# Fitting a minibinder to a bacterial aminotransferase domain

A tyrosine, with its broad aromatic ring and polar tip, sits on a strand of the target with helices and loops nearby. The target is a bacterial aminotransferase class I/classII large domain-containing protein, and the design is a 77-residue minibinder.

Target sequence: MFDMLASAGDLRDRLKENTRYFREQMTAAGFDIKPGVHPIVPVMIYDAPKAQAMAAALLEEGIYVTGFFYPVVPQGQARIRTQMSAAHTREHLDRAIAAFTKVGRKLGVIGG

Starting binder: GPPAEANYISIMMPVGKYEVKFNIPAKNVKKYLPLFRRLQKANQKGDEAEAWRVVAELKKQPDVTVEEKPAAEDDDQ

Predicted starting complex, target first:
Amino acid sequence: MFDMLASAGDLRDRLKENTRYFREQMTAAGFDIKPGVHPIVPVMIYDAPKAQAMAAALLEEGIYVTGFFYPVVPQGQARIRTQMSAAHTREHLDRAIAAFTKVGRKLGVIGG
Amino acid sequence: GPPAEANYISIMMPVGKYEVKFNIPAKNVKKYLPLFRRLQKANQKGDEAEAWRVVAELKKQPDVTVEEKPAAEDDDQ
């Protein structure tokens, strides 16, 4: 019996679905997510101190992301870069979205 | 059997003109948080030499895989 090894196509489909879901949910939460389907998902913050504070708070909540800010990106274009994986479960994504939302509201990145 | 993919955490950090990706078993990531805080601080200060020193420290860890890629890729698409 050929076993349950995932095909390359199955992993790509899971990556696409995880990416779609994350982009949709983050947008619904009020974050500025550029249109697209790419599994690298920049969450635009613009303000470098807020992006830094948000990344630090997320790290303490077990969401391992970092801020990108000048000079790595242009001044005033700070963001948190996320990267989707085919291995992410819906539960992992929901935990990340909830943590982003909580921290984002606390820091004034999103309304609420 | 093969390790569950949910047992690894990937962390991407900018260092200089590179994107540096750290792959760490989820159960071990907490012990490296101080190093990641140092890296964040180094980046905040623009201290690239310190940032690379932290990367070197993480490379010494047997359970950490480090990948370095130029930051030329456009993530705004």
């Amino acid at each position: 019996m050929f076993d349950m090894l995932a095909s390359a196509g199955d992993l790509r489909d899971r990556l696409k679905e995880n990416t779609r879901y994350f982009r949709e949910q983050m947008t619904a939460a009020g974050f500025d997510i550029k249109p697209g389907v790419h599994p690298i998902v920049p969450v635009m913050i613009y303000d470098a101190p807020k992006a830094q504070a948000m990344a630090a708070a997320l790290l303490e909540e077990g969401i391992y992301v970092t801020g990108f800010f000048y000079p790595v990106v242009p001044q005033g274009q700070a963001r948190i870069r996320t990267q989707m994986s085919a291995a992410h479960t819906r539960e992992h994504l929901d935990r990340a979205i909830a943590a982003f939302t909580k921290v984002g509201r606390k820091l004034g990145v999103i309304g609420g | 059997g093969p390790p569950a993919e949910a047992n690894y955490i990937s962390i991407m950090m900018p260092v200089g003109k590179y994107e540096v990706k750290f792959n760490i078993p989820a159960k071990n990531v907490k012990k490296y948080l101080p190093l990641f805080r140092r890296l964040q601080k180094a980046n905040q200060k623009g201290d690239e030499a310190e940032a690379w020193r932290v990367v070197a420290e993480l490379k010494k860890q047997p359970d950490v895989t480090v990948e370095e890629k130029p930051a030329a890729e456009d993530d705004d698409q």

Each candidate is made from the parent sequence, meaning the best design so far, and is compared with it. All structures and changes in binding are computed, not measured.

## Candidate 1

Is the variant with E5I, I11Y and R37V predicted to bind better than, worse than or the same as the parent sequence?

About the same. The binder trades charges in a loop and its first helix for branched hydrocarbons, and gains an aromatic ring on its first strand. Neither version can be placed reliably on the target, so contacts offer no explanation. The parent sequence stays.

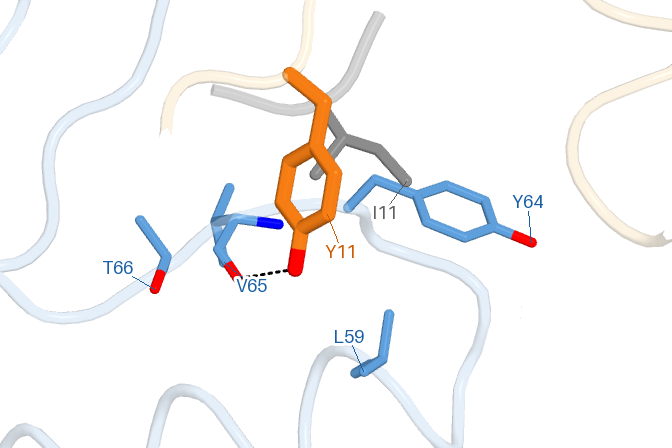
I11Y is shown with target L59, Y64, V65 and T66, with the old side chain gray, the new one orange and target residues blue. Each close-up shows one of several predicted models, with close polar atoms joined by dashes; some don't hold up in repeat predictions, and the text doesn't count them.

## Candidate 2

Is the variant with M13D, F36L and D76H expected to bind the target worse?

No, about equally. This candidate does take a defined position, with L36 of its first helix against target L59 and Y64, a reasonable hydrophobic match. Binder D13 and H76 find no lasting partners. The clearer placement brings no predicted gain, and the substitutions are dropped.

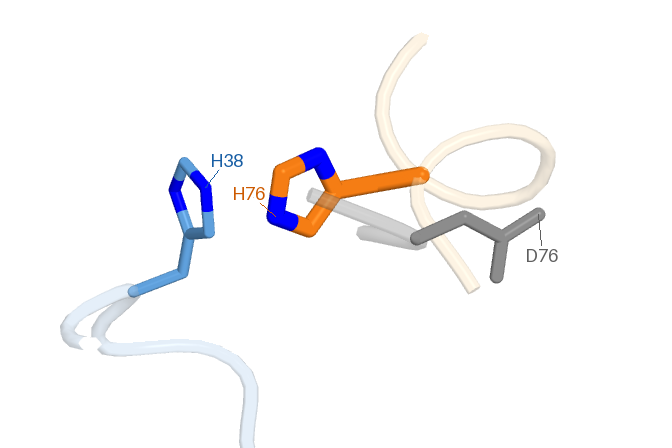
D76H is shown with target H38, the old binder overlaid on the new pose.

## Candidate 3

Does A6R make this a weaker binder in the prediction?

No, binding is essentially unchanged. A small alanine in a binder loop becomes a long, positive arginine. Docking is uncertain before and after, so no partner can be assigned to the charge. Alanine stays.

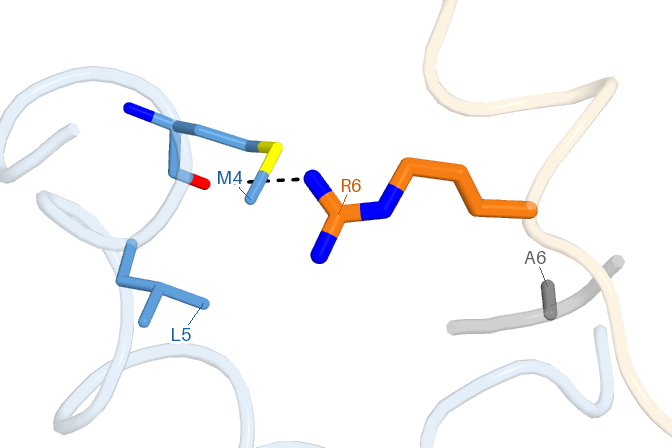
A6R is shown with target M4 and L5, the old binder overlaid on the new pose.

## Candidate 4

With A6D, M13E and E19G, is predicted binding better, worse or the same?

Worse. Two nonpolar binder residues become acidic, and the second strand receives a flexible glycine. That could loosen the sheet, but there is no dependable complex to inspect and no single substitution can be blamed. All are discarded.

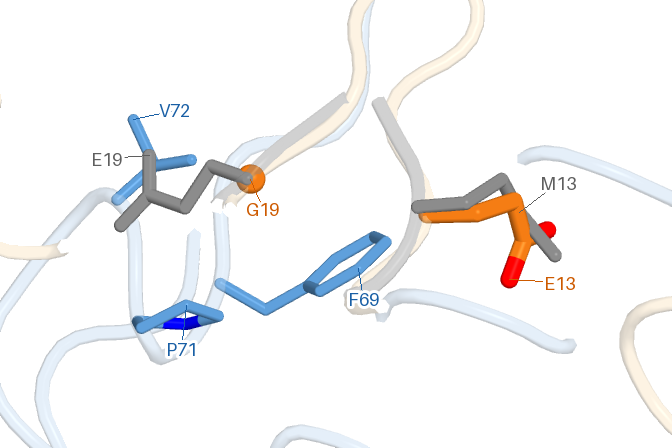
E19G and M13E are shown with target F69, P71 and V72, the old binder overlaid on the new pose.

## Candidate 5

Is the R37A variant expected to bind worse?

Yes, worse. The binder's first helix loses a long, charged side chain, with placement unresolved either way. Valine here was tolerated among the changes in candidate 1, so lost charge alone may not be the reason. Arginine stays.

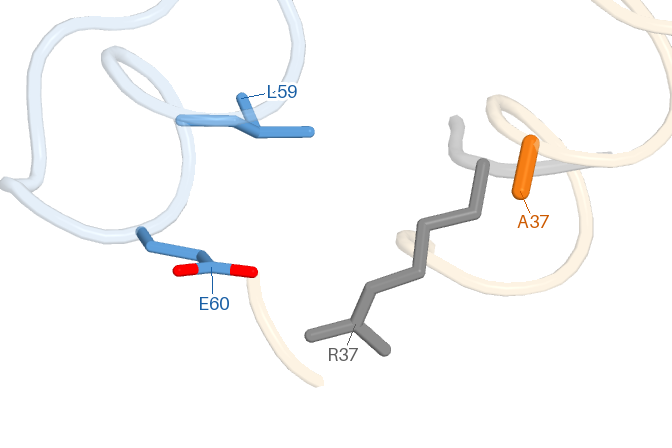
R37A is shown with target L59 and E60.

## Candidate 6

Does D76E weaken predicted binding?

No, it is about unchanged. Glutamate keeps the negative charge in the binder's tail and extends it by one carbon. It rests against target H38, but the contact brings no evident advantage, and the substitution is not kept.

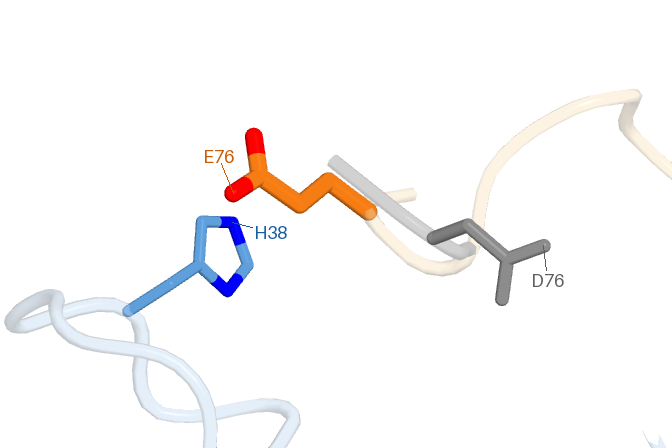
D76E is shown with target H38, the old binder overlaid on the new pose.

## Candidate 7

Is D75H better, worse or the same for modelled binding?

Much the same. The neighboring tail position exchanges an acid for a mostly neutral ring, and the binder still has no settled place on the target. The parent sequence stands.

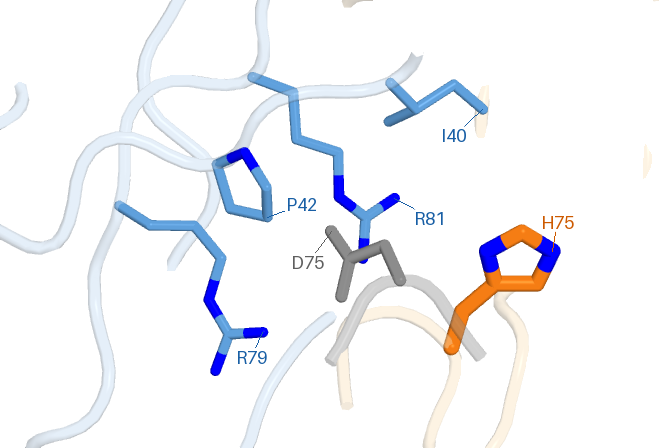
D75H is shown with target I40, P42, R79 and R81.

## Candidate 8

Is the variant with L33A, D75K and D76Y predicted to bind worse?

Yes, worse. The binder's first helix loses hydrophobic bulk, while two tail acids give way to a base and an aromatic ring. Either change could matter, and no trustworthy contacts distinguish them. None is carried forward.

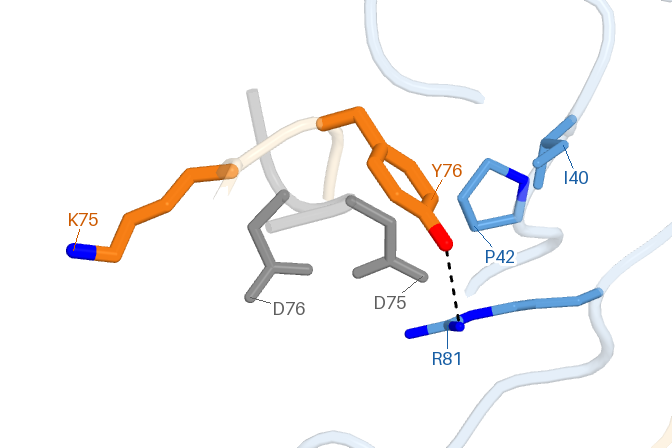
D75K and D76Y are shown with target I40, P42 and R81, the old binder overlaid on the new pose.

## Candidate 9

Does Q40K make this a weaker binder in the model?

Yes, weaker. A neutral amide on the binder's first helix becomes a positive amine. Burying a charge without a partner is costly, although the uncertain docking leaves that only a possibility here. Lysine is rejected.

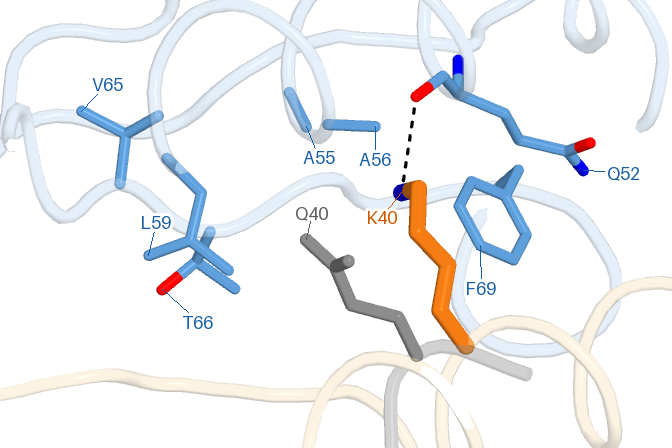
Q40K is shown with target Q52, A55, A56, L59 and T66.

## Candidate 10

Do K21N, Q40Y and D76Q leave predicted binding better, worse or the same?

Worse. The binder's second strand and tail each lose a charge, and its first helix gains a bulky, rigid ring. With no reliable arrangement of the two proteins, the cause remains open. The parent sequence stays.

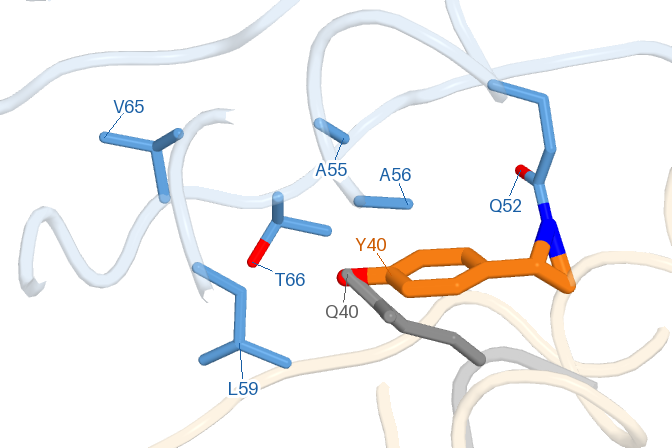
Q40Y is shown with target Q52, A55, A56, L59 and T66.

## Candidate 11

Is the E19K variant expected to bind worse?

No, about equally. The charge on this second-strand binder position is reversed. Because neither version docks convincingly, the result says little about what a well-seated binder would need here. Glutamate stays.

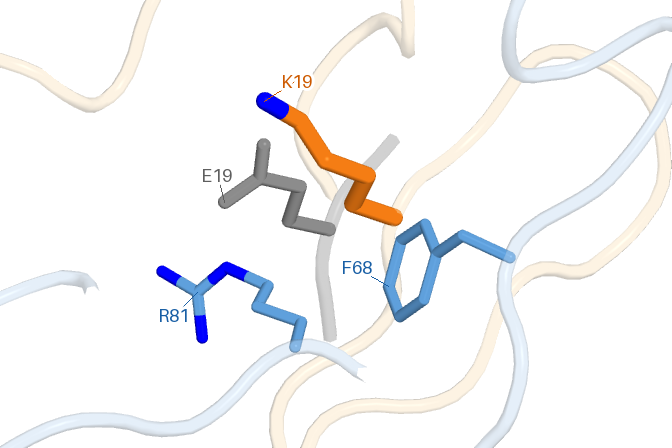
E19K is shown with target F68 and R81.

## Candidate 12

Do E19V, Q40E and D75I weaken computed binding?

No, it is roughly unchanged. Branched hydrophobic residues replace acids in the binder's second strand and tail, while its first helix gains an acid. The effects could be small or could cancel, and the contacts are too uncertain to tell. None is kept.

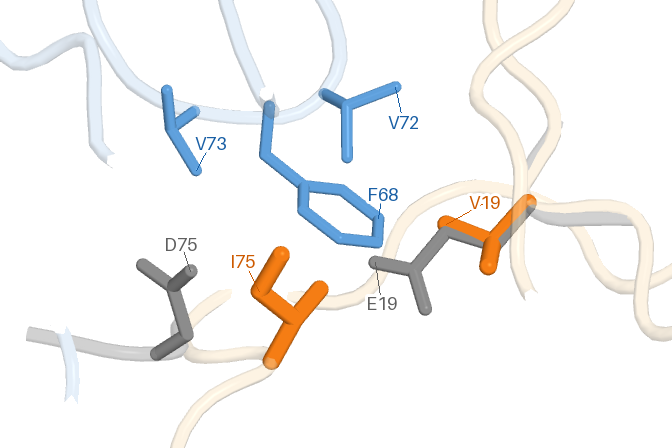
D75I and E19V are shown with target F68, V72 and V73, the old binder overlaid on the new pose.

## Candidate 13

Is the Q40M variant predicted to bind better than, worse than or the same as the parent sequence?

Better. The binder now takes a defined position, with M40 of its first helix nestled against target A55, L59 and T66. Methionine is about as long as glutamine, but its nonpolar end suits the methyl groups of this patch.

A flexible hydrophobic chain seems to be what fits. That reading agrees with the loss for lysine, and with the lack of gain from combinations containing tyrosine or glutamate here. Q40M enters the parent sequence.

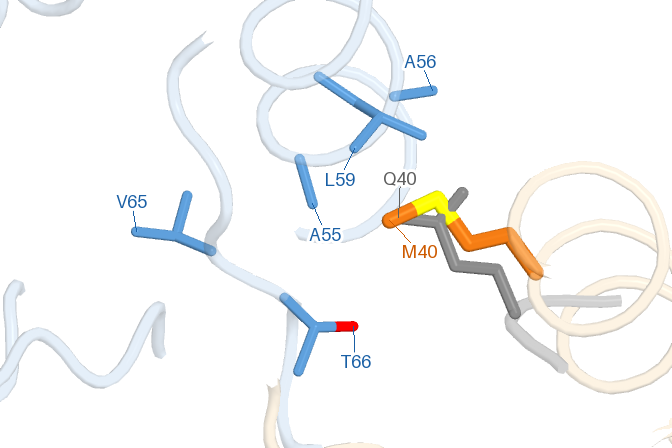
Q40M is shown with target A55, A56, L59, V65 and T66.

## Candidate 14

Is the variant with I11M, D76W and Q77N expected to bind worse?

No, better. On the binder's first strand, M11 lies against target Y64, as isoleucine did. In the tail, D76 grazed target H38 and I40, whereas W76 brushes target I40 and P42, nonpolar neighbors suited to its ring. Binder Q77 had no consistent partner, but N77 makes a hydrogen bond involving the backbone with target R79.

Better anchoring of the tail is a plausible explanation, though no substitution is tested alone. All three are carried forward.

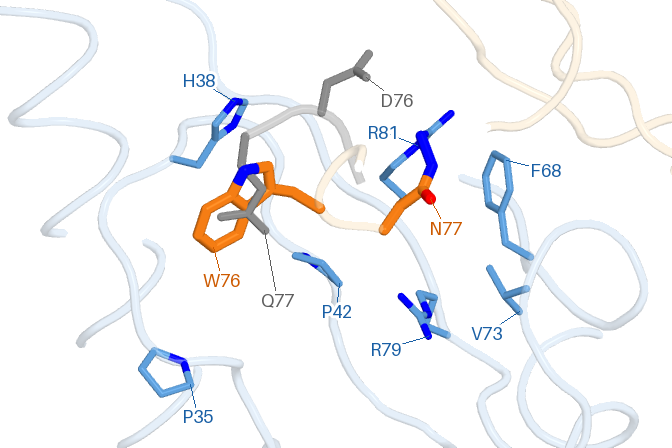
D76W and Q77N are shown with target H38, P42, R79 and R81, the old binder overlaid on the new pose.

## Candidate 15

Do P14W, K17L and F36L make this a weaker binder in the prediction?

Yes, far weaker. In the parent sequence, P14 on the first strand sits against target F68, F69 and V72, loop residue K17 leans on target P71, and F36 on the first helix just reaches target L59. After the substitutions, the binder no longer docks reliably.

Tryptophan may be too large for the space that compact proline fills, and F36L was tolerated in candidate 2, albeit in a different background. Still, the loss cannot be pinned on one change, and all are discarded.

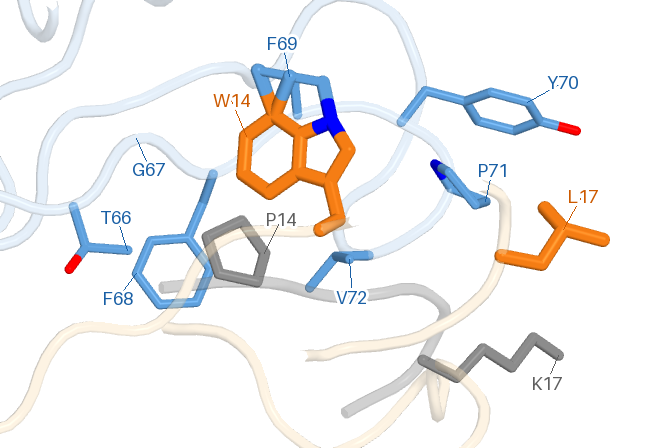
P14W and K17L are shown with target F68, F69, P71 and V72.

## Candidate 16

Is E19W better, worse or the same for predicted binding?

Worse. On the binder's second strand, E19 touches target F68 and V72 and forms a salt bridge with target R81. Tryptophan keeps only the F68 contact, and a new contact between binder M12 and target R81 does not make up the difference.

The lost charge pair probably matters. Lysine was tolerated here earlier, as was valine in combination, but those designs had no settled interface and perhaps no salt bridge to lose. Glutamate stays.

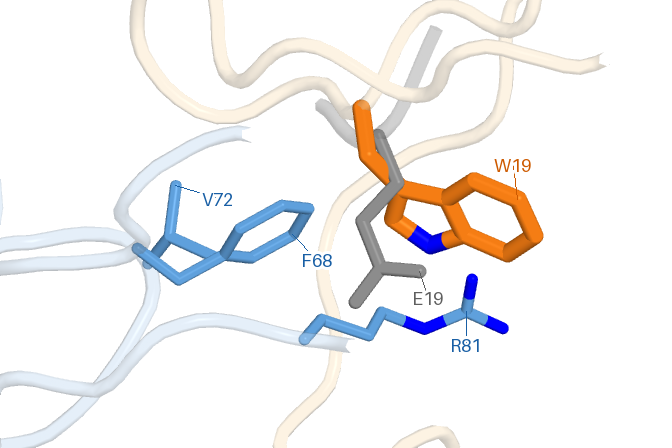
E19W is shown with target F68, V72 and R81.

## Candidate 17

Is the M12P variant expected to bind worse?

No, better. On the binder's first strand, proline keeps methionine's contact with target F68 and adds a backbone hydrogen bond to target T66. Proline has no amide hydrogen to donate, so its ring may help by holding the backbone where its carbonyl can accept that bond. M12P joins the parent sequence.

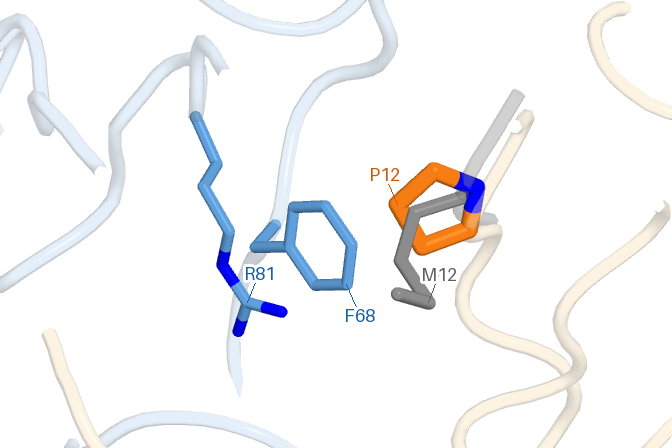
M12P is shown with target F68 and R81.

## Candidate 18

Does A4S weaken modelled binding?

No, it is about unchanged. In the binder's opening loop, A4 only skims target H88, and the more polar serine holds no regular contact. So light a touch apparently contributes little. Alanine stays.

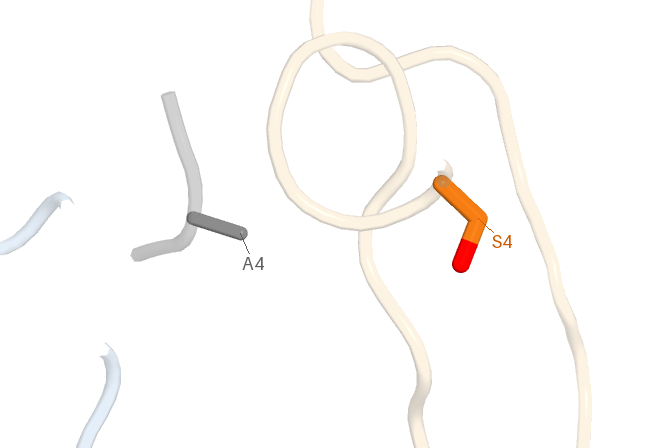
A4S is shown with the old binder overlaid on the new pose and no target residue near enough to draw.

## What this target wants from a binder

The best design is candidate 17, which carries I11M, M12P, Q40M, D76W and Q77N. It is predicted to bind far better than the starting design, with a confidently modelled interface.

Final binder: GPPAEANYISMPMPVGKYEVKFNIPAKNVKKYLPLFRRLMKANQKGDEAEAWRVVAELKKQPDVTVEEKPAAEDDWN

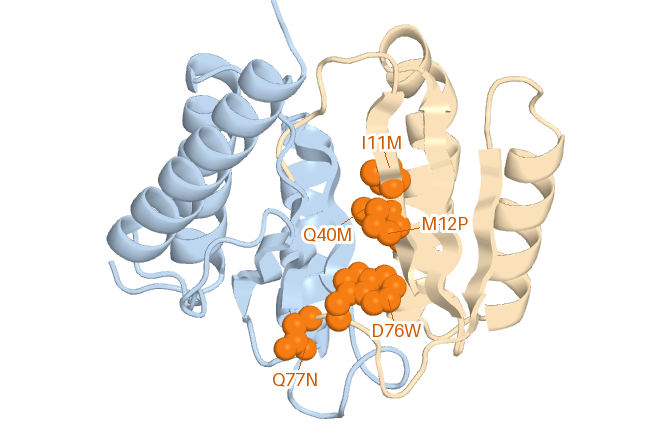
The final complex is shown with the target pale blue, the binder pale orange and side chains that differ from the start as orange spheres.

The predictions favor a hydrophobic center shared by the binder's first helix and first strand. Binder position 40 does best with a flexible, nonpolar side chain, and in the final model its methionine meets target A55, A56 and L59. Binder I9, M11, V29 and L33 gather around target Y64. Compact prolines suit the aromatic patch nearby: binder P12 touches target F68 and hydrogen-bonds to target T66, while binder P14 meets target F68, F69 and V72.

Around this center, the models favor complementary charges, pairing binder E19 with target R81 and binder R37 with target E60. The chain ends also make contact. Binder P2 lies among target F22, M84, H88, L93 and A96, binder W76 rests on target I40, and binder N77 hydrogen-bonds to target R79, although their separate contributions are untested.

The predictions argue against lysine at binder position 40, alanine at 37 and tryptophan at 19. Extra bulk at binder position 14 also deserves caution, though that evidence comes only from a combined change.